What the YgjP-like metallopeptidase domain asks of an antibody

One histidine stands out on the surface studied here, because both chains of the antibody lean against it. It belongs to the YgjP-like metallopeptidase domain-containing protein from Betaproteobacteria. Around it lie a tryptophan, several greasy side chains, two arginines and the flexible start of the chain. The binder is an antibody Fv, a heavy and a light variable domain. Structures and outcomes alike were computed, and no experiment has checked whether any change truly helped or hurt binding.

Target sequence: MRQARQIFQQRLDHFAPLLGVQWKKLALSNAATRWGSARSDGSIRLNWRLLHFRMPVLDYVVAHELSHLRVMNHSAHFWAVVSSVVPDYPALRQQLKTETVPSWR

Starting antibody: VH: EVQLVESGGGLVQPGGSLRLSCAASGYTFSDYPIHWVRQAPGKGLEWIGGINIWIGFIIFSPKFKGRFTISADTSKNTAYLQMNSLRAEDTAVYYCARLSYGLSYDYWGQGTLVTVSS VL: DIQMTQSPSSLSASVGDRVTITCRASSSNPDDEVHWYQQKPGKAPKLLIYSTSKLQSGVPSRFSGSRSGTDFTLTISSLQPEDFATYYCQQAEYPSFTFTFGQGTKVEIK

In silico complex, binder last:
């Protein structure tokens, strides 16, 4: 648990200033249907299964949830925010869809 | 074709040490974790631990805490299981297996036998 | 830290029989998934079913997996001679980050 939280926190701390956001709370998740979530209060949830992926996939999910602190929907603006820090996100998103459960996002 | 090959098994005395190797080929080594699973003669499968090679995330069954370590060398596409303070009950076939992103083991090696006996 | 209870530990059946093997998870978390493996003597395990009900590539469609509550089931709809083996379930656990196997079910043909 401690190693897991440290890894996610390091990646959150890497991306948060690049996206111009601040997050408040990290929780790990065992949800089968989502890789992460973000609330407007700065609460971030990340699926523990991400710790079994190569880092670019984990990083994409981290950046995705932090971008929700700027844009709460999946508009073109949201994806522009994501692509500013993870330009190859389409390939990483596709990998999550085809190789895994949870499968949405 | 994905292939995992264990090596380094053999006869060792109680209290001794042994390092097992898991050579991987047919895929990008750092993209998937490698786990170690053992099977004592006539017994079931027992999880030892694993490593996410890229992230460096390492996990162990509490049973093996302090006696076994896991590492990887990306230049050789090889994962290692270092076993110390070996006991007779550590006698088993040792497998390495690739962890899928669904958290199942989709590819296994054929195993290497470790015998701990005086 | 009770893990997986697999039953039966062995069974005998005839070719063509429907065979059912059950693993009971230690948790009622609806997000838990179970994976199933076949192991023949002297061989490494082979993945059959992943994520409770998904058939691994190359595995015959007579194998299926299902769940009811904390009980996970592997079914062989019509047992074939090549299905003599020991079957194991496996789970990844949260929050312990541990991977656990059932104790195995040996399937023998009468």
């Amino acid at each position: 648990m401690r190693q897991a939280r440290q890894i996610f926190q390091q990646r959150l701390d890497h991306f948060a200033p690049l996206l111009g956001v601040q997050w408040k709370k990290l929780a790990l998740s065992n949800a089968a249907t989502r890789w992460g979530s973000a609330r407007s209060d700065g609460s971030i949830r990340l699926n523990w299964r991400l710790l079994h992926f190569r880092m670019p996939v984990l990083d994409y999910v981290v950046a995705h949830e932090l971008s929700h602190l700027r844009v709460m929907n999946h508009s073109a603006h949201f994806w522009a925010v994501v692509s500013s820090v993870v330009p190859d996100y389409p390939a990483l998103r596709q990998q999550l869809k085809t190789e895994t459960v949870p499968s949405w996002r | 074709e994905v292939q995992l090959v264990e090596s380094g098994g053999g006869l060792v005395q109680p209290g001794g040490s042994l390092r097992l190797s898991c050579a991987a080929s047919g895929y990008t080594f750092s993209d998937y974790p490698i786990h170690w699973v053992r099977q004592a003669p006539g017994k079931g499968l027992e999880w030892i631990g694993g490593i996410n090679i890229w992230i460096g995330f390492i996990i162990f069954s509490p049973k093996f805490k302090g006696r076994f370590t896991i590492s990887a060398d990306t230049s050789k596409n090889t994962a290692y299981l270092q076993m110390n303070s070996l006991r007779a009950e550590d006698t088993a076939v040792y497998y390495c297996a690739r962890l899928s992103y669904g958290l199942s083991y989709d590819y296994w090696g054929q195993g290497t036998l470790v015998t701990v006996s005086s | 830290d009770i893990q997986m209870t697999q039953s039966p530990s062995s069974l005998s059946a005839s070719v063509g029989d429907r065979v059912t093997i059950t693993c009971r998870a230690s948790s009622s978390n609806p997000d838990d998934e179970v994976h199933w493996y076949q192991q023949k003597p002297g061989k490494a395990p082979k993945l059959l079913i992943y994520s409770t009900s998904k058939l691994q590539s190359g595995v015959p469609s007579r194998f299926s997996g299902s769940r009811s509550g904390t009980d996970f089931t592997l079914t062989i709809s019509s047992l074939q001679p090549e299905d003599f083996a020991t079957y194991y379930c496996q789970q990844a656990e949260y929050p312990s980050f541990t991977f656990t196997f059932g104790q195995g079910t040996k399937v023998e043909i009468k």

Numbering runs sequentially along each chain shown. The histidine is H52. In the starting model, heavy-chain P33, L99, Y101 and L103 packed on it, as did light-chain F99. Heavy-chain F57 and I55 covered a greasy patch that included I7 and L51, while light-chain Y94 and F97 sat near M1 and W48. Each candidate below carried one or two mutations on the best design so far, called the parent. A mutation was carried forward only if its candidate outranked that parent.

1. The first candidate paired two heavy-chain mutations, P33Q and G102R. P33, in CDR-H1, packed on target H52, while G102, in CDR-H3, had no steady contact with the target. The candidate came out far behind in the prediction, and the parent stayed as it was. The antibody could no longer be placed with confidence, so there were no new contacts to read. Both mutations brought in longer, polar side chains, which may fit poorly here, but the pair cannot be separated.

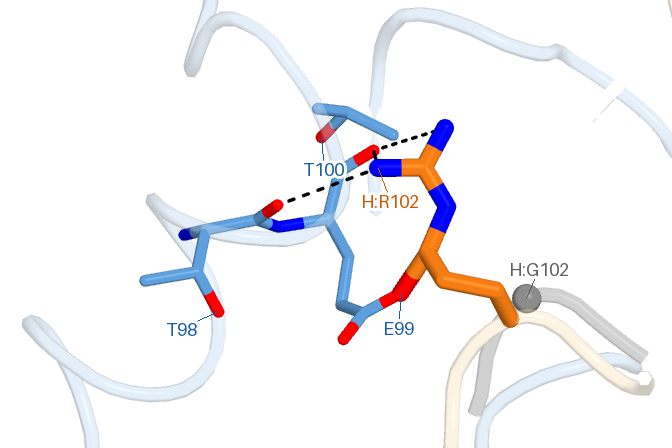
Close-up of heavy-chain G102R, with target residues T98, E99 and T100. These views use one predicted model apiece and draw its polar contacts as dashes; some don't hold up in repeat predictions, and the text doesn't count them.

2. Heavy-chain P33R was tried alone. In the parent, this CDR-H1 proline rested against target H52. The mutation was predicted to be severely damaging, and the parent was kept. The model lost its confident placement on the target. A likely reason is that arginine swaps a compact, nonpolar residue for a long, charged one.

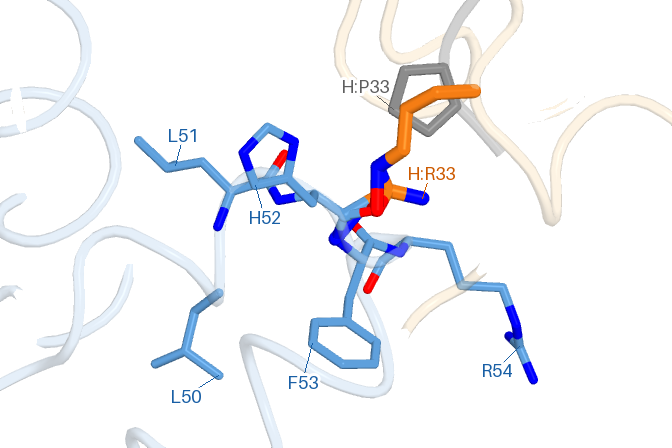
Close-up of heavy-chain P33R, with target residues L50, L51, H52, F53 and R54.

3. Two heavy-chain mutations came together next, F57I and L99V. F57, in CDR-H2, packed on target Q3, A4, I7 and L51; L99, in CDR-H3, packed on H52. In silico, the candidate underperformed the parent by a wide margin and was dropped. No trustworthy binding arrangement emerged. Both new residues are nonpolar but smaller, so lost contact area may be to blame, though the share of each mutation is unknown.

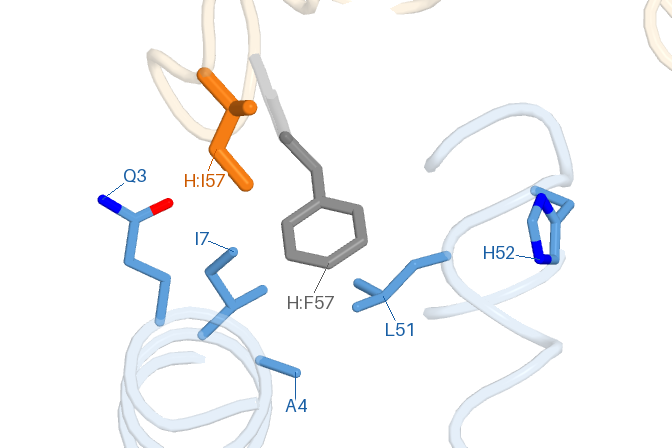
Close-up of heavy-chain F57I, with target residues Q3, A4, I7, L51 and H52.

4. This candidate joined heavy-chain F57S to light-chain F99H. F57 covered target Q3, A4, I7 and L51, and F99, in CDR-L3, packed on H52. It fell far behind the parent in the prediction, so both phenylalanines remained. The modelled complex was too uncertain to show what either new residue touched. Serine is small and polar, a weak match for a greasy patch, but the histidine mutation may have contributed just as much.

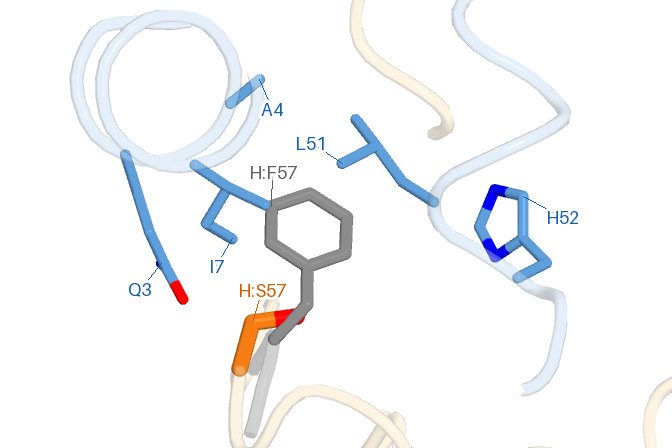
Close-up of heavy-chain F57S, laid onto the earlier design's pose, with target residues Q3, A4, I7, L51 and H52.

5. Light-chain Y94T altered a CDR-L3 tyrosine that packed on target M1, L28, N30 and W48 and hydrogen-bonded to the backbone of L28. The candidate was predicted to be far weaker than its parent, which was retained. Confidence in the antibody's position collapsed. Threonine is much smaller and has no aromatic ring, so it probably could not cover the same surface.

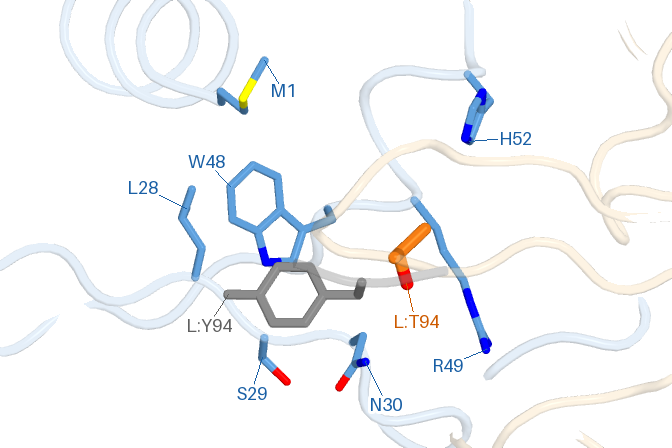
Close-up of light-chain Y94T, with target residues M1, L28, S29, N30, W48, R49 and H52.

6. Heavy-chain F57N arrived with light-chain F97I. F57 packed on target Q3, A4, I7 and L51, while F97, in CDR-L3, packed on M1, A4 and W48. Together they were predicted to be highly damaging, and neither was carried forward. The model offered no dependable pose. Both mutations removed an aromatic ring, which may have cost packing, but the effect cannot be assigned to one of them.

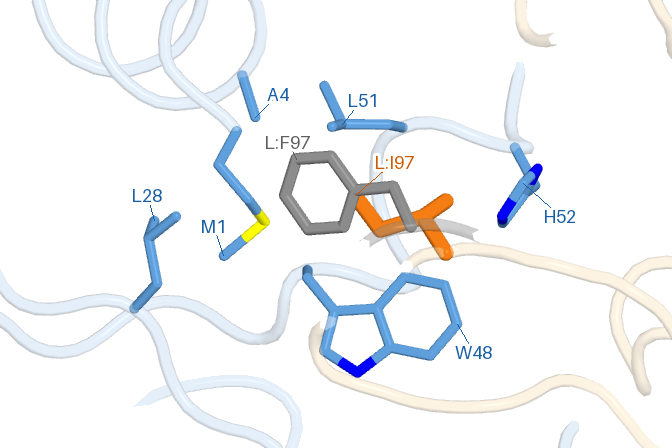
Close-up of light-chain F97I, with target residues M1, A4, L28, W48, L51 and H52.

7. Light-chain P95M changed a CDR-L3 proline that made only slight contact with target M1. The candidate came out well behind the parent in the prediction and was set aside. Again, the binding arrangement could not be modelled with confidence. So light a contact does not explain so large a loss. Proline is unusually rigid, and the loop may depend on that.

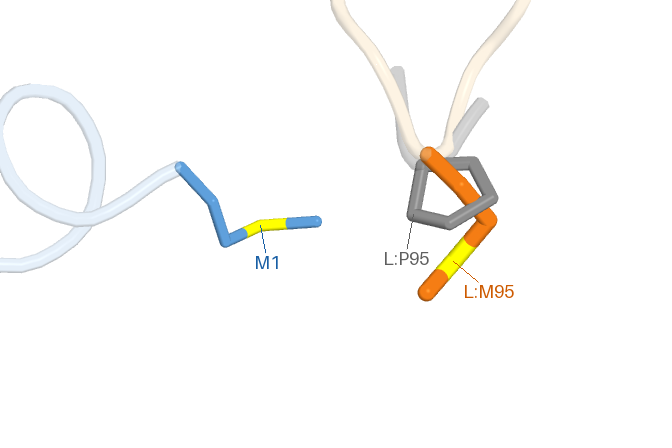
Close-up of light-chain P95M, with target residue M1.

8. Heavy-chain G102S was combined with light-chain N29G. G102 had no steady contact, and N29, in CDR-L1, only brushed target N30. The candidate outperformed the parent in silico, and both mutations were carried forward. S102 lightly touched E99 and V101, whereas G29 touched nothing steadily. Heavy-chain Y101 gained a hydrogen bond to the backbone of R54 but lost its packing on H52, and heavy-chain I55 no longer packed on L51. These mixed changes do not clearly explain the gain, and the two mutations were not tested apart.

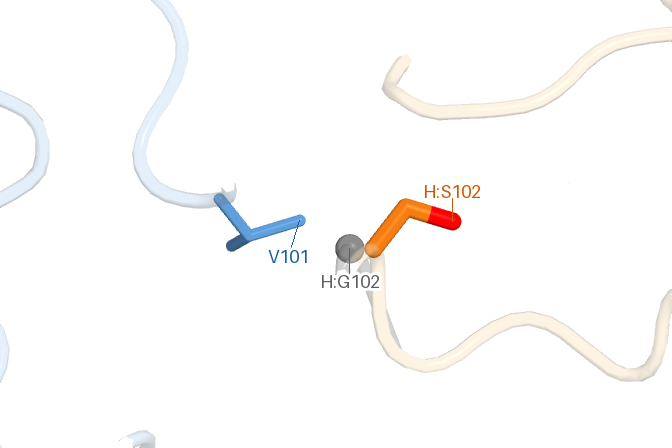
Close-up of heavy-chain G102S, with target residue V101.

9. Light-chain F99R replaced the CDR-L3 phenylalanine that packed on target H52. The mutation was predicted to be strongly damaging, so the parent kept its phenylalanine. R99 only grazed H52. On the heavy chain, Y32 lost its hydrogen bond to E99, and Y101 exchanged its bond to the R54 backbone for one to Q95. Arginine's charge and lack of an aromatic ring probably made it a poor partner for the histidine.

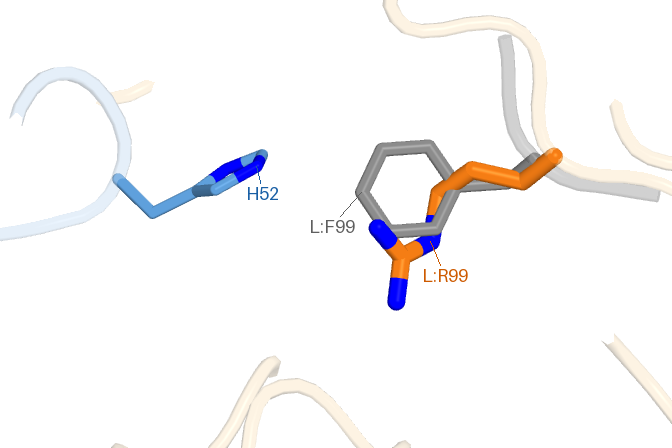
Close-up of light-chain F99R, with target residue H52.

10. Heavy-chain W54S replaced a large CDR-H2 tryptophan that packed on target R54, M55 and P56. This candidate came out ahead in the prediction and became the new parent. S54 still packed on R54 and also hydrogen-bonded to the backbone of M55, while heavy-chain I55 regained its packing on L51. A small polar side chain seems to suit this spot, perhaps because it can form that hydrogen bond.

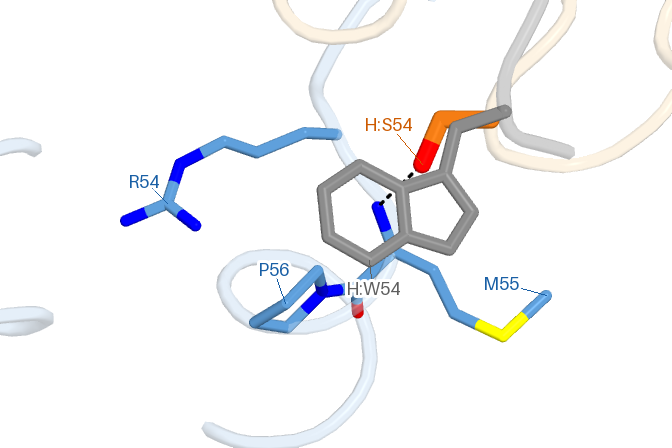
Close-up of heavy-chain W54S, with target residues R54, M55 and P56.

11. Light-chain D31K reversed the charge of a CDR-L1 residue. In the parent, D31 packed on target N30, A31 and A32, its side chain hydrogen-bonded to the backbone of A32, and its own backbone bonded to R49. The mutation was predicted to be tolerated, with about the same ranking, but was not carried forward. K31 still packed on A31 and A32. Hydrogen bonds from light-chain D32 to N30 and from Y94 to the L28 backbone disappeared as well. The kept packing may have offset these losses.

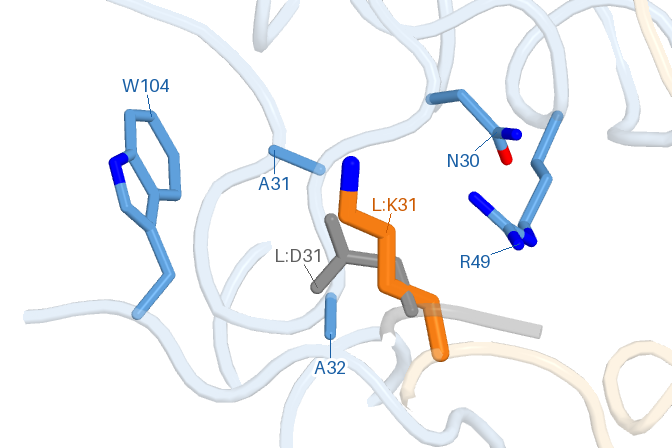
Close-up of light-chain D31K, with target residues N30, A31, A32, R49 and W104.

12. Light-chain Y94K returned to the tyrosine that packed on target M1, L28, N30 and W48 and hydrogen-bonded to the L28 backbone. The candidate underperformed the parent in silico, and the tyrosine stayed. K94 lay close to R49, which carries the same positive charge. Elsewhere, heavy-chain I58 lost its backbone hydrogen bond to Q3, heavy-chain L103 its packing on W48, and light-chain D31 its packing on N30. Repulsion between like charges, with the ring gone, is a plausible cause.

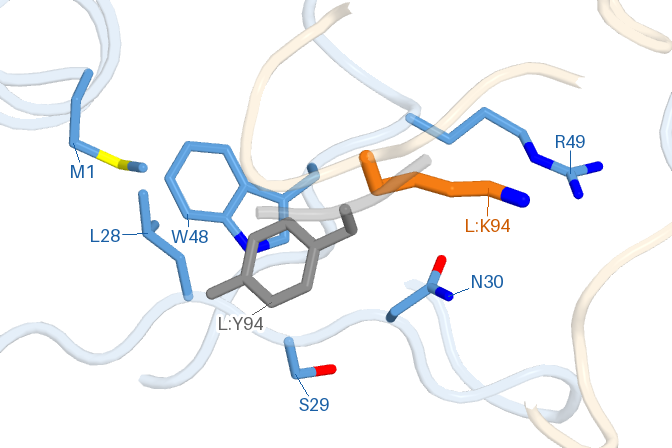
Close-up of light-chain Y94K, with target residues M1, L28, S29, N30, W48 and R49.

13. Light-chain S51L enlarged a CDR-L2 serine that made only marginal contact with target S103. The prediction showed no real change, so the parent was left alone. L51 packed on V101, and heavy-chain Y101 gained packing on T100. Nonpolar leucine suits valine, yet the added contacts brought no predicted advantage, and the model does not show why.

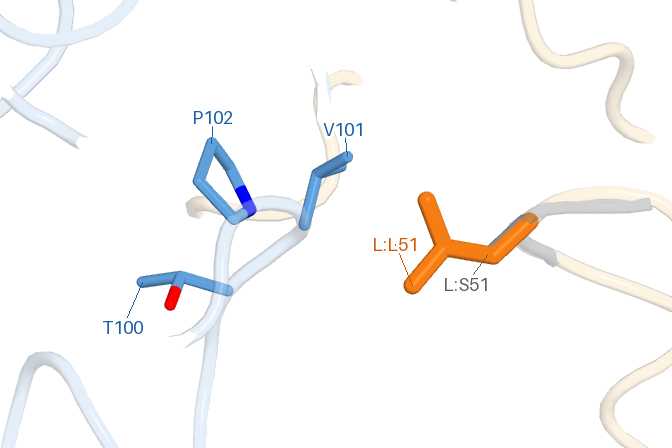
Close-up of light-chain S51L, with target residues T100, V101 and P102.

14. Heavy-chain Y101F removed only a hydroxyl group. This CDR-H3 tyrosine packed on target F53, Q95 and E99 and hydrogen-bonded to the backbone of R54. The candidate ranked level with the parent, a tolerated mutation that was not carried forward. F101 kept all the packing but lost the hydrogen bond. The aromatic ring probably does most of the work here.

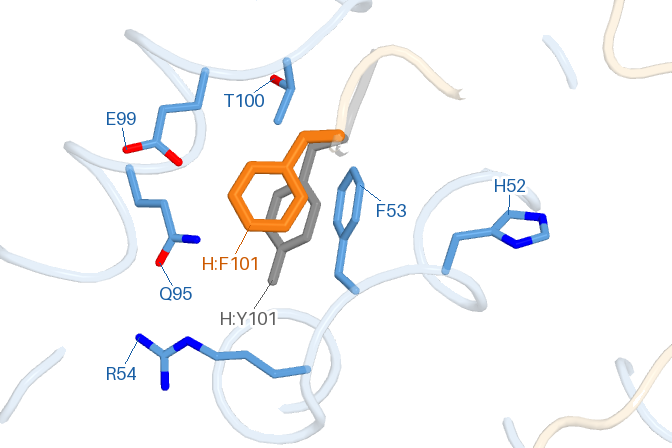
Close-up of heavy-chain Y101F, with target residues H52, F53, R54, Q95, E99 and T100.

15. Light-chain S51G stripped the side chain from the CDR-L2 serine that lightly touched target S103. The mutation was predicted to be advantageous, and the candidate became the new parent. G51 itself made only faint contact with V101, but neighboring light-chain Y50 now packed on that valine. Light-chain D32 lost its hydrogen bond to N30. Glycine's small size may have favored the Y50 contact, though this only partly accounts for the result.

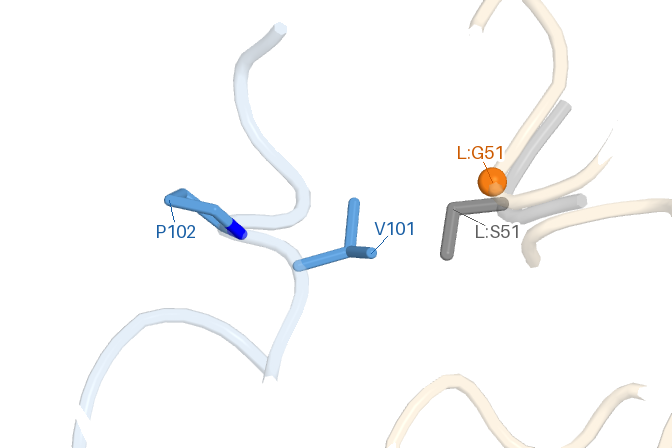
Close-up of light-chain S51G, with target residues V101 and P102.

16. Heavy-chain S30I and S54Y were introduced together. S30, in CDR-H1, lightly touched target R54; S54 packed on R54 and hydrogen-bonded to the backbone of M55. In the prediction the candidate came out far behind, and the parent was unchanged. No reliable pose was left to inspect. Both mutations replaced small polar residues with bulkier ones, which may not fit, but their effects cannot be separated.

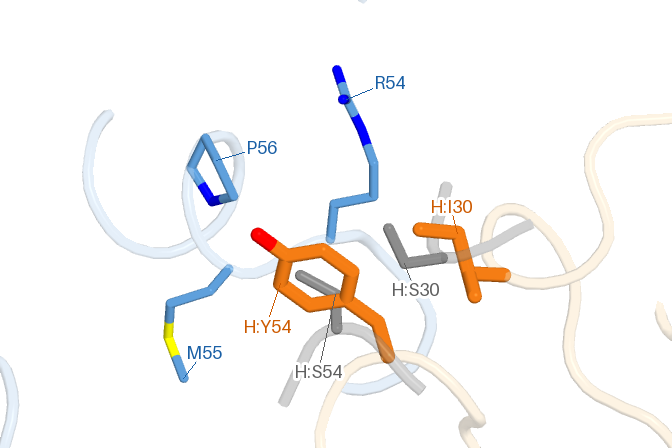
Close-up of heavy-chain S54Y and S30I, with target residues R54, M55 and P56.

17. Heavy-chain Y32S was paired with light-chain P95A. Y32, in CDR-H1, hydrogen-bonded to target E99, and P95 packed on W48. The candidate was predicted to be much worse than the parent, which kept both residues. S32 made no steady contact and A95 only skimmed M1. Heavy-chain Y101 lost its bond to the R54 backbone, although light-chain D32, A92 and Y94 gained contacts with N30, W48 and S29 respectively. The lost hydrogen bond to E99 may matter, but P95A could share the blame.

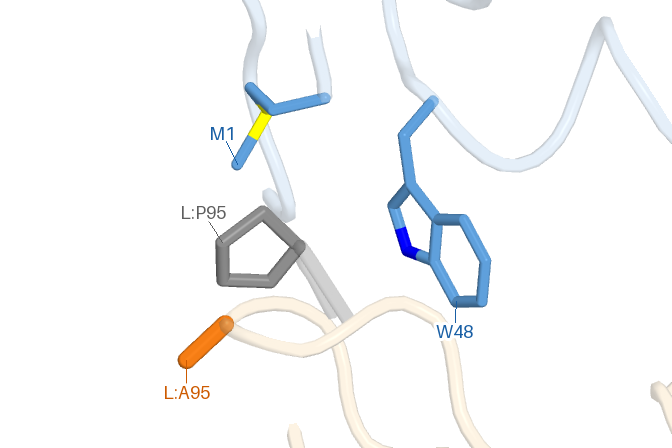
Close-up of light-chain P95A, with target residues M1 and W48.

The best design overall was the parent that emerged from the fifteenth candidate. It carried heavy-chain W54S and G102S with light-chain N29G and S51G, and it was predicted to be far better than the starting antibody, with a confidently modelled interface.

Final antibody: VH: EVQLVESGGGLVQPGGSLRLSCAASGYTFSDYPIHWVRQAPGKGLEWIGGINISIGFIIFSPKFKGRFTISADTSKNTAYLQMNSLRAEDTAVYYCARLSYSLSYDYWGQGTLVTVSS VL: DIQMTQSPSSLSASVGDRVTITCRASSSGPDDEVHWYQQKPGKAPKLLIYGTSKLQSGVPSRFSGSRSGTDFTLTISSLQPEDFATYYCQQAEYPSFTFTFGQGTKVEIK

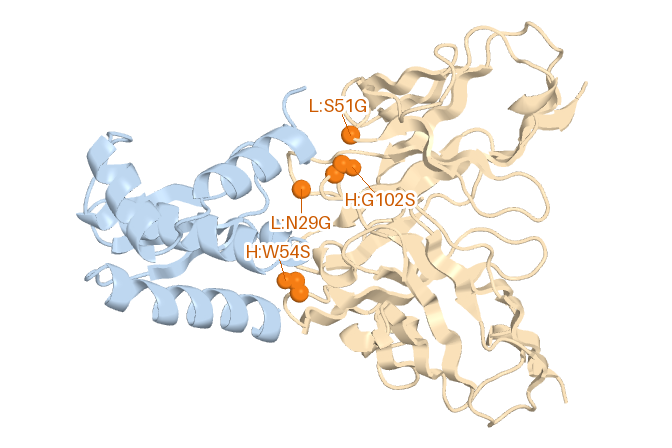
The whole final complex, with the target in pale blue, the binder in pale orange, and the side chains that differ from the start as orange spheres.

What this target wants, as far as the predictions go, is a snug, largely nonpolar and aromatic surface around H52. They favor a compact, nonpolar residue at heavy-chain 33, where arginine alone was severely damaging, and an aromatic ring at light-chain 99, where arginine also failed. Light-chain 94 favors tyrosine near W48 and R49. Threonine and lysine both fell behind there, and lysine added a positive charge beside an arginine.

Heavy-chain F57 covers Q3, A4, I7 and L51, and every candidate that replaced it did badly. Each also carried a second mutation, so its importance is likely rather than isolated. The same caution applies to heavy-chain Y32 and L99 and to light-chain F97. Light-chain P95 is worth keeping, since methionine alone was strongly damaging, even though its contacts do not show why.

Heavy-chain 54, beside R54 and M55, favors small, polar serine over tryptophan; tyrosine did poorly there, but only alongside S30I. Light-chain 51 favors glycine, while leucine made no difference. Serine at heavy-chain 102 came with a gain, shared with N29G. Heavy-chain 101 needs its ring more than its hydroxyl, and light-chain 31 tolerates either charge. Above all, the predictions advise against placing long, charged side chains against H52 or trading away the aromatic residues around it.